Engineer: The target is the transcription elongation factor GreA from Oscillibacter sp., possibly just one domain, and the binder is an antibody Fv.

Target: MIKTARVITGKSKSGEIGLFDTVEVYFEEDGETQKIQIVTTLRQDAMKGFISKESPVGKALMGHRAGDRVCVEVNPGYSYYVKILAIEKGEDDESLPISTF

Starting design: VH: DVQLQESGPSLVKPSQTLSLTCSVTGDSITYGTLSWIRKFPGNRLEYMGYVKASGRAVYNPSLKSRISITRDTSKNQYYLDLNSVTTEDTATYYCANTLRGYWGQGTLVTVSA VL: DIVLTQSPATLSVTPGNSVSLSCRASQSASYSLHWYQQKSHESPRLLIKFMSELQSGIPSRFSGSGSGTDFTLSINSVETEDFGMYFCQQDYGEPRTFGGGTKLEIK

Modelled complex:
Amino acid sequence: MIKTARVITGKSKSGEIGLFDTVEVYFEEDGETQKIQIVTTLRQDAMKGFISKESPVGKALMGHRAGDRVCVEVNPGYSYYVKILAIEKGEDDESLPISTF
Amino acid sequence: DVQLQESGPSLVKPSQTLSLTCSVTGDSITYGTLSWIRKFPGNRLEYMGYVKASGRAVYNPSLKSRISITRDTSKNQYYLDLNSVTTEDTATYYCANTLRGYWGQGTLVTVSA
Amino acid sequence: DIVLTQSPATLSVTPGNSVSLSCRASQSASYSLHWYQQKSHESPRLLIKFMSELQSGIPSRFSGSGSGTDFTLSINSVETEDFGMYFCQQDYGEPRTFGGGTKLEIK
Repeated sequence: MIKTARVITGKSKSGEIGLFDTVEVYFEEDGETQKIQIVTTLRQDAMKGFISKESPVGKALMGHRAGDRVCVEVNPGYSYYVKILAIEKGEDDESLPISTF
Repeated sequence: DVQLQESGPSLVKPSQTLSLTCSVTGDSITYGTLSWIRKFPGNRLEYMGYVKASGRAVYNPSLKSRISITRDTSKNQYYLDLNSVTTEDTATYYCANTLRGYWGQGTLVTVSA
Repeated sequence: DIVLTQSPATLSVTPGNSVSLSCRASQSASYSLHWYQQKSHESPRLLIKFMSELQSGIPSRFSGSGSGTDFTLSINSVETEDFGMYFCQQDYGEPRTFGGGTKLEIK
């Protein structure tokens, strides 16, 4: 078992953002960099950096590569650009069945 | 075109507050980050801080106790206040939207007794 | 702080020759490394964003490359209007920082 942080191996194509990947994102509106993890909607928590793959940011990032500049469309008439700086591949943090004893 | 212009005093005495205004004009939408950057004698550049589209400011820790960056969106103006200046604060001061490559012409401020 | 070290401090070149300017970061700046030119009595002019994105209106003889900690600005066939100061700048980490600059001058 990995000791300090679980490295989650993703199922997406190598080098492309997929579900459970951690993405370092540069938000061009203010020049800030944040690390976010793409998760299912049930696991989302934007304050902790857990962004649903169904959110505007999640949809925009899926399938892209480090170095890509992507447009995030929030709604008609408002969009912004982000730059993808890094991708850490991940996988679902499995909940193993609790063995009764 | 977006234009930025710094204004304020060119001479400030030690221990006083240096106050500068950045005025923004143009046809472009003016939201985004506005930064204050200074160039010391000898061509050293320092990123002093910036204000985000939200209105929150981020400051260089080396200046945090002395710097304030604010704005008045109704006037399309941004402000720099630097307290307790010394001769080491003599520099050319720029306002800029660095992400879009817009810079003011710069204003030289000399701190001298 | 991410310290950006530019070398050489001064680069003398005959117009028509090509040059490379180095910027080294003390820790990774990722893709968030930008290049500026500043001529005497002028404001900084953004040349390149994100290591390699040439800005509108900048001649194609300018290019940028690099990775993480080692960045290069290249000028192919230097022209007389290219002489001046060149700065790298990072906004990956806080505080945002500039390099010390390289002066490009006529040989």

Where is the site?

Analyst: It covers strand residues E24, Y26, G31 to T33, K83, L85 and A86, plus the loop from E28 to D30. Numbering is sequential along each chain; binder residues carry VH or VL, and the rest are the target's. Every structure here, and every gain, loss or tie, is a computed estimate rather than a measurement.

Engineer: VL F50 in CDR-L2 rests against Y26, E28 and K83. Is VL F50H predicted to enhance binding?

Analyst: No, to reduce it. The candidate has no reliable placement. Histidine is smaller and more polar, so it may cover this patch less well.

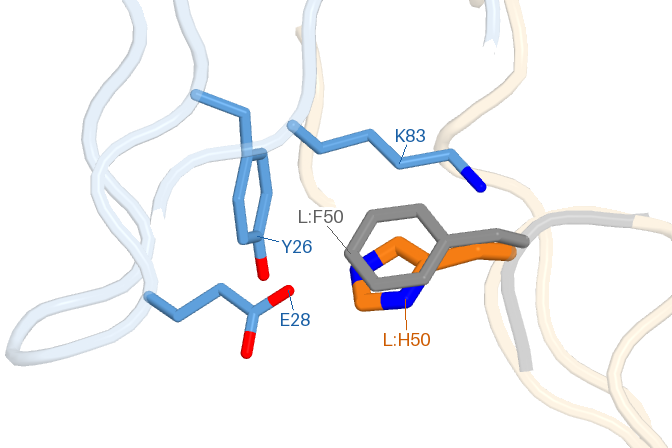
VL F50H overlaid on the parent's pose near Y26, E28 and K83, with the old side chain gray, the new one orange and target residues blue. Each close-up shows one of several predicted models, with close polar atoms joined by dashes; only those that persist from model to model count as bonds in the text.

Engineer: VL D91 in CDR-L3 touches Y26 and hydrogen-bonds to it. With VL D91G, is the binder expected to become less sticky?

Analyst: Yes, less sticky, and its position becomes uncertain. Glycine has no side chain to accept that bond, which probably matters.

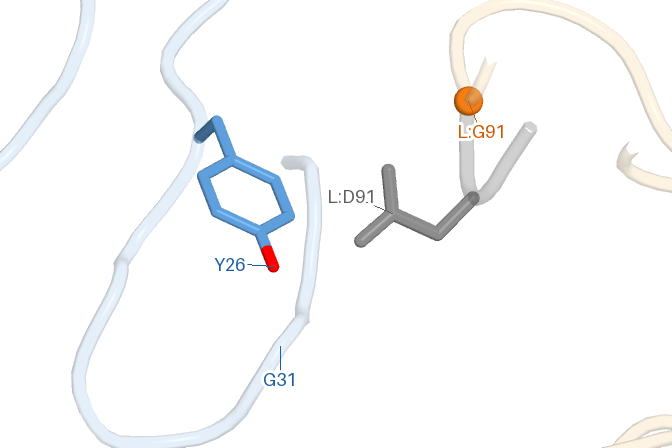
VL D91G near Y26 and G31.

Engineer: VL S32 in CDR-L1 sits against Y26. Does VL S32A strengthen predicted binding?

Analyst: Yes, it does. Alanine keeps that contact, although VL R96 stops packing against G31. A methyl group may suit the aromatic neighbor better than a hydroxyl does. This candidate becomes the parent sequence.

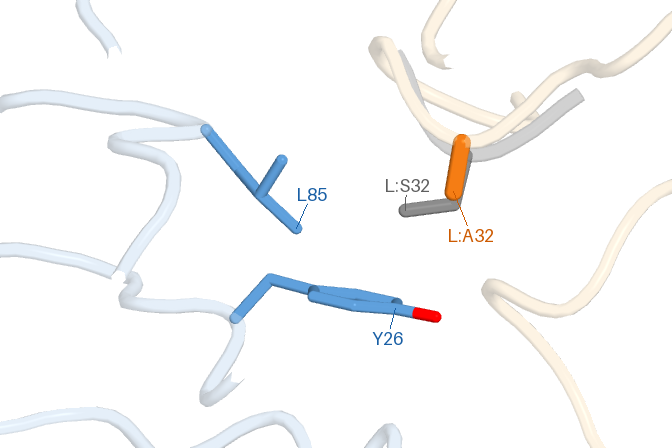
VL S32A near Y26 and L85.

Engineer: VL D91N replaces the aspartate bonded to Y26 with its amide. Summarise the predicted consequence.

Analyst: Greatly reduced binding, with no dependable pose. Asparagine has nearly the same shape, which suggests that the charge matters.

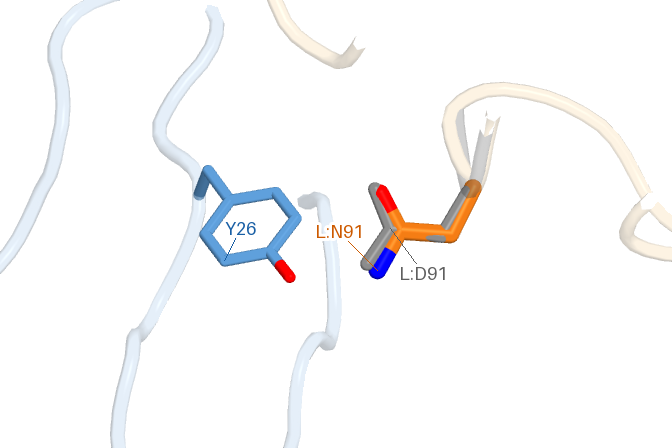
VL D91N overlaid on the parent's pose near Y26.

Engineer: Would VL D91S, at that same contact with Y26, be a step backward?

Analyst: Yes, predicted binding worsens sharply and the docking is unresolved. A short, neutral hydroxyl seems a poor substitute for the carboxylate.

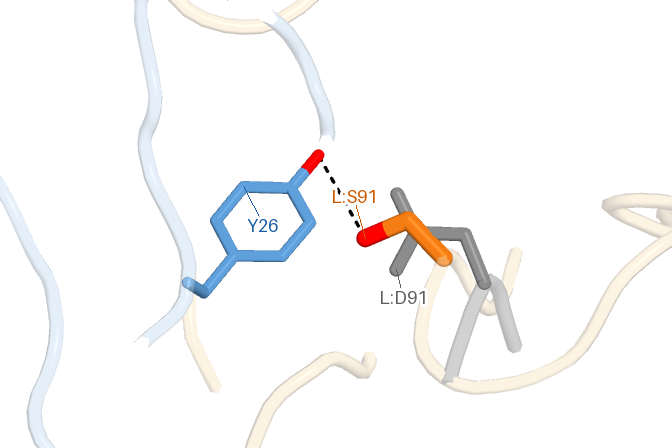
VL D91S near Y26.

Engineer: VH L99 in CDR-H3 lies against Y26, D30 and G31. Does VH L99T enhance modelled binding?

Analyst: No, it is essentially unaltered. Threonine instead touches E28 and hydrogen-bonds to its backbone, perhaps offsetting the lost packing. The parent sequence keeps leucine.

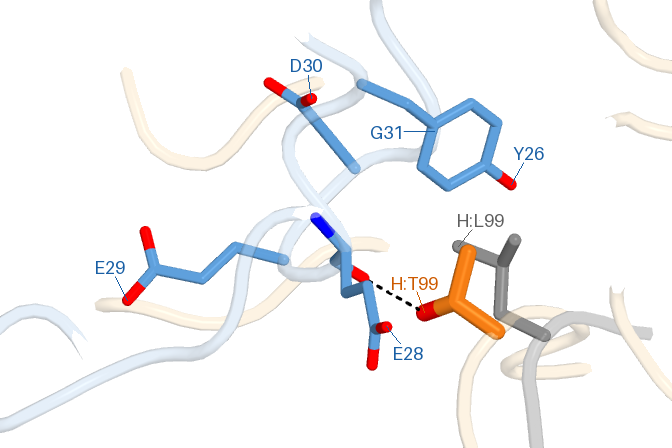
VH L99T near Y26 and the stretch from E28 to G31.

Engineer: With VH L99Y replacing that leucine by Y26, D30 and G31, is the binder predicted to be less sticky?

Analyst: Yes, much less, and no trustworthy pose emerges. Tyrosine may be too bulky beside the target's loop.

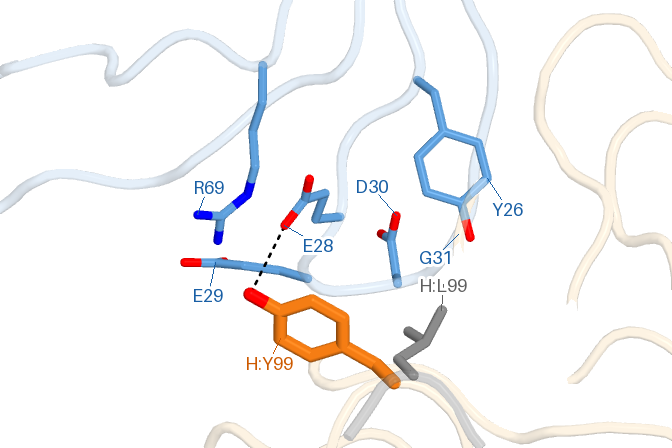
VH L99Y near Y26, E28 to G31, and R69.

Engineer: VL Y92 in CDR-L3 hydrogen-bonds to E24 and touches both it and L85. Does VL Y92R strengthen predicted binding?

Analyst: No, it stays about the same. Arginine forms a salt bridge with E24, and VL S30 gains a hydrogen bond to the L85 backbone. These may just balance the loss of the ring's contacts. Tyrosine stays.

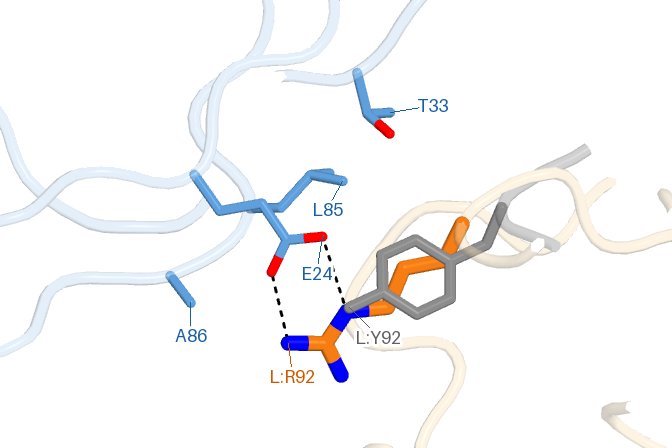
VL Y92R near E24, T33, L85 and A86.

Engineer: VL S30 in CDR-L1 only grazes E24 and L85. What is the predicted consequence of VL S30N?

Analyst: Greatly reduced binding, without a convincing pose. Such faint contacts don't explain so large a loss, though room may be limited.

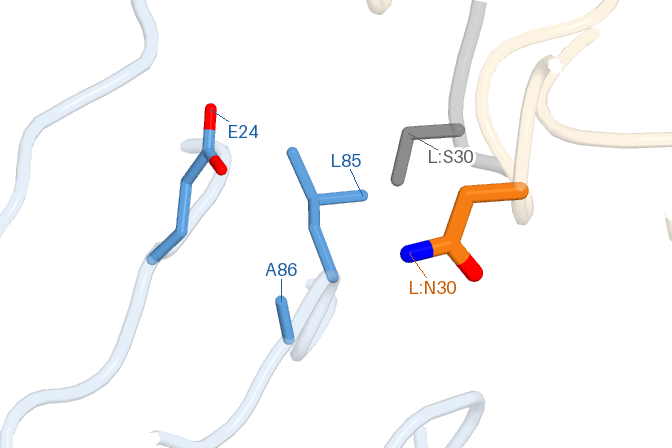
VL S30N near E24, L85 and A86.

Engineer: VL A32 leans on Y26. Would VL A32G be a step backward?

Analyst: Yes, a large one in the prediction, and the placement is uncertain. Glycine removes the methyl and may loosen the loop. Together with the serine result, this suggests that a small nonpolar side chain fits best.

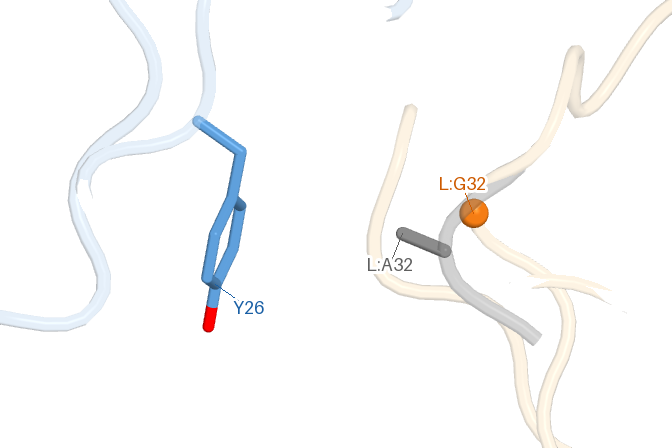
VL A32G near Y26.

Engineer: VL D91P puts proline where aspartate bonds to Y26. Is it expected to enhance binding?

Analyst: No, to reduce it greatly, with no settled pose. Proline constrains the backbone and, like the other replacements here, lacks the carboxylate, the likely common cause.

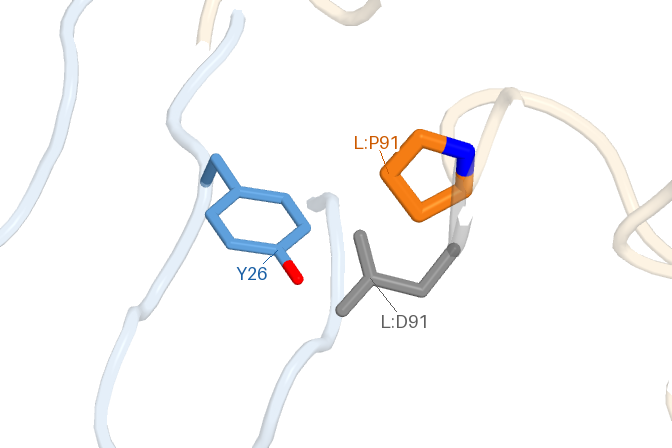
VL D91P near Y26.

Engineer: VL Y31 in CDR-L1 contacts A66, G67 and L85. With VL Y31A, does the modelled binder become less sticky?

Analyst: No, stickier. Alanine retains only L85, but VL S30 gains a hydrogen bond to E24, VL Y92 reaches T33, and VL F50 trades E28 for L85. Removing the ring may let its neighbors settle against the strands. The change joins the parent sequence.

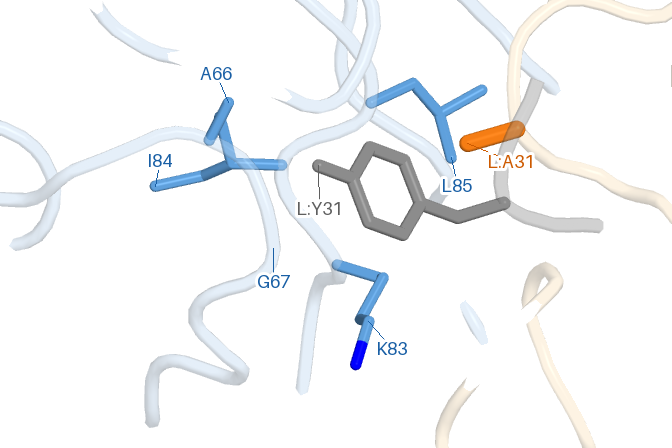
VL Y31A near A66, G67 and K83 to L85.

Engineer: VH Y50 in CDR-H2 just brushes D30. Does VH Y50F strengthen predicted binding?

Analyst: No, binding gets weaker. Phenylalanine skims D30 and G31, so the contacts offer little explanation. The hydroxyl may simply suit this polar loop.

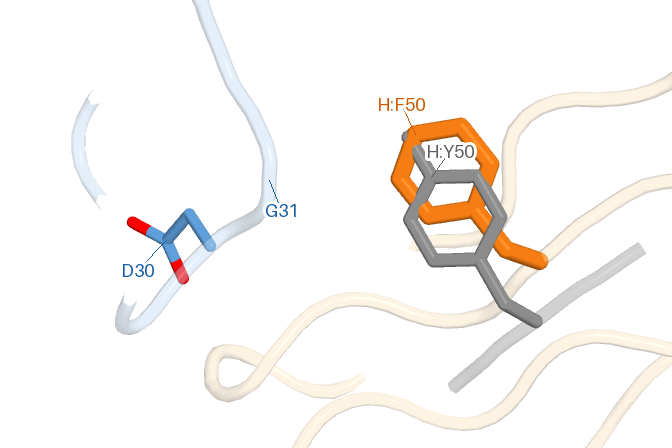
VH Y50F near D30 and G31.

Engineer: VL R96 in CDR-L3 hydrogen-bonds to the G31 backbone. Summarise what VL R96K is predicted to do.

Analyst: Enhance binding. Lysine keeps that bond, while VH Y50 now hydrogen-bonds to the backbone of D30 and G31, and VH A53 bonds backbone to backbone with E29. VH T33 loses its packing against D30. The slimmer cation may let CDR-H2 close on the loop. The parent sequence takes this change.

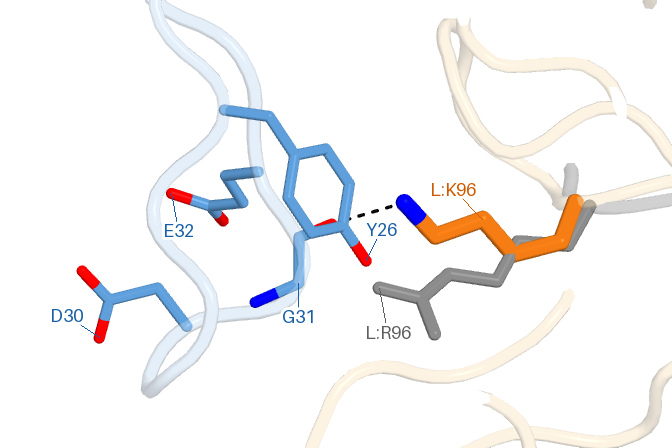
VL R96K near Y26, D30, G31 and E32.

Engineer: VH L99 now touches Y26 and E28. Would VH L99F be a step backward?

Analyst: Yes, predicted binding worsens. Phenylalanine keeps those contacts and VH Y50 gains a hydrogen bond to E32, but the bonds from VH Y50 and VH A53 to the target's backbone disappear. As with tyrosine, bulk may be the problem, here shifting the loop away from CDR-H2.

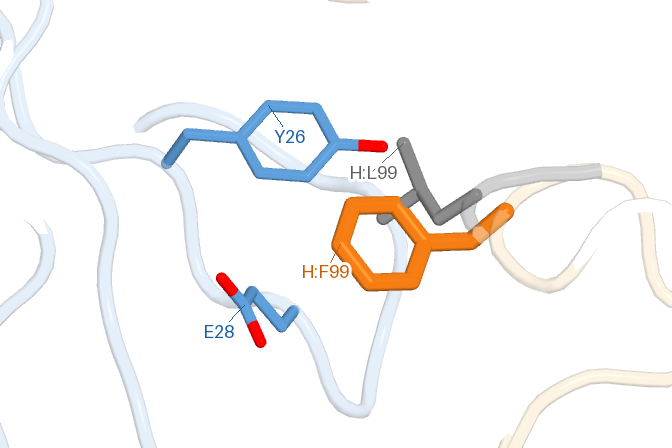
VH L99F near Y26 and E28.

Engineer: VL K96 bonds to the G31 backbone. Does VL K96L enhance computed binding?

Analyst: No, it reduces it greatly. Leucine makes no lasting contact, VH Y50 loses its bond to G31, and VH A53 lets go of E29. A positively charged hydrogen-bond donor here seems to hold the acidic loop in place.

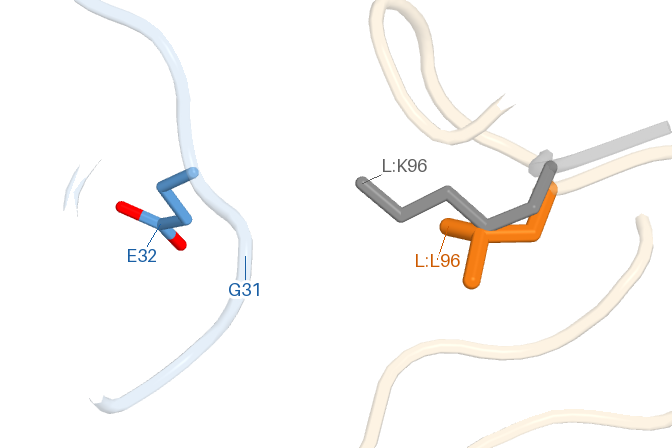
VL K96L near G31 and E32.

Engineer: VL F50 now rests on Y26, K83 and L85. With VL F50Y, is the binder expected to be less sticky?

Analyst: Yes, less sticky, even though tyrosine keeps those contacts and adds a hydrogen bond to E28. The contacts don't account for this, but histidine also does worse, so added polarity may be costly here.

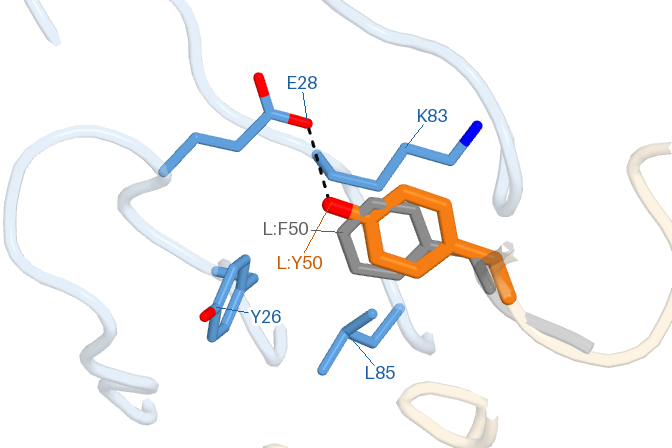
VL F50Y near Y26, E28, K83 and L85.

Engineer: Which design is best overall?

Analyst: The one carrying VL S32A, VL Y31A and VL R96K. It is predicted to bind far better than the start, with a confidently modelled interface.

Final design: VH: DVQLQESGPSLVKPSQTLSLTCSVTGDSITYGTLSWIRKFPGNRLEYMGYVKASGRAVYNPSLKSRISITRDTSKNQYYLDLNSVTTEDTATYYCANTLRGYWGQGTLVTVSA VL: DIVLTQSPATLSVTPGNSVSLSCRASQSASAALHWYQQKSHESPRLLIKFMSELQSGIPSRFSGSGSGTDFTLSINSVETEDFGMYFCQQDYGEPKTFGGGTKLEIK

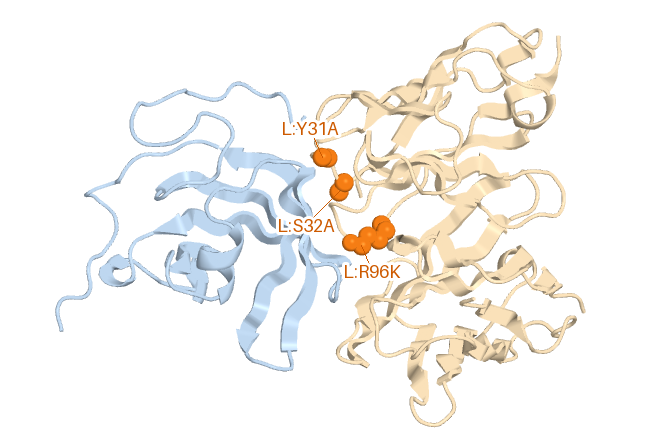
The whole final complex, with the target pale blue, the binder pale orange and side chains that differ from the start as orange spheres.

Engineer: What does this target want from a binder?

Analyst: Around Y26 and L85, the predictions favor aspartate at VL 91 to bond with Y26, phenylalanine at VL 50, alanine at VL 31 and 32, and a small serine at VL 30 beside E24. At VL 92, tyrosine and arginine serve about equally.

Along the acidic loop, they favor backbone hydrogen bonds from VL K96, VH Y50 and VH A53, with a modest side chain such as leucine or threonine at VH 99. Salt bridges from VH K52 to E32 and from VL E53 to K83 appear in both the starting and final models, though no candidate tests them.

They disfavor giving up the carboxylate at VL 91, the charged donor at VL 96 or the hydroxyl at VH 50. They also count against glycine at VL 32, asparagine at VL 30, more polar rings at VL 50 and aromatic bulk at VH 99.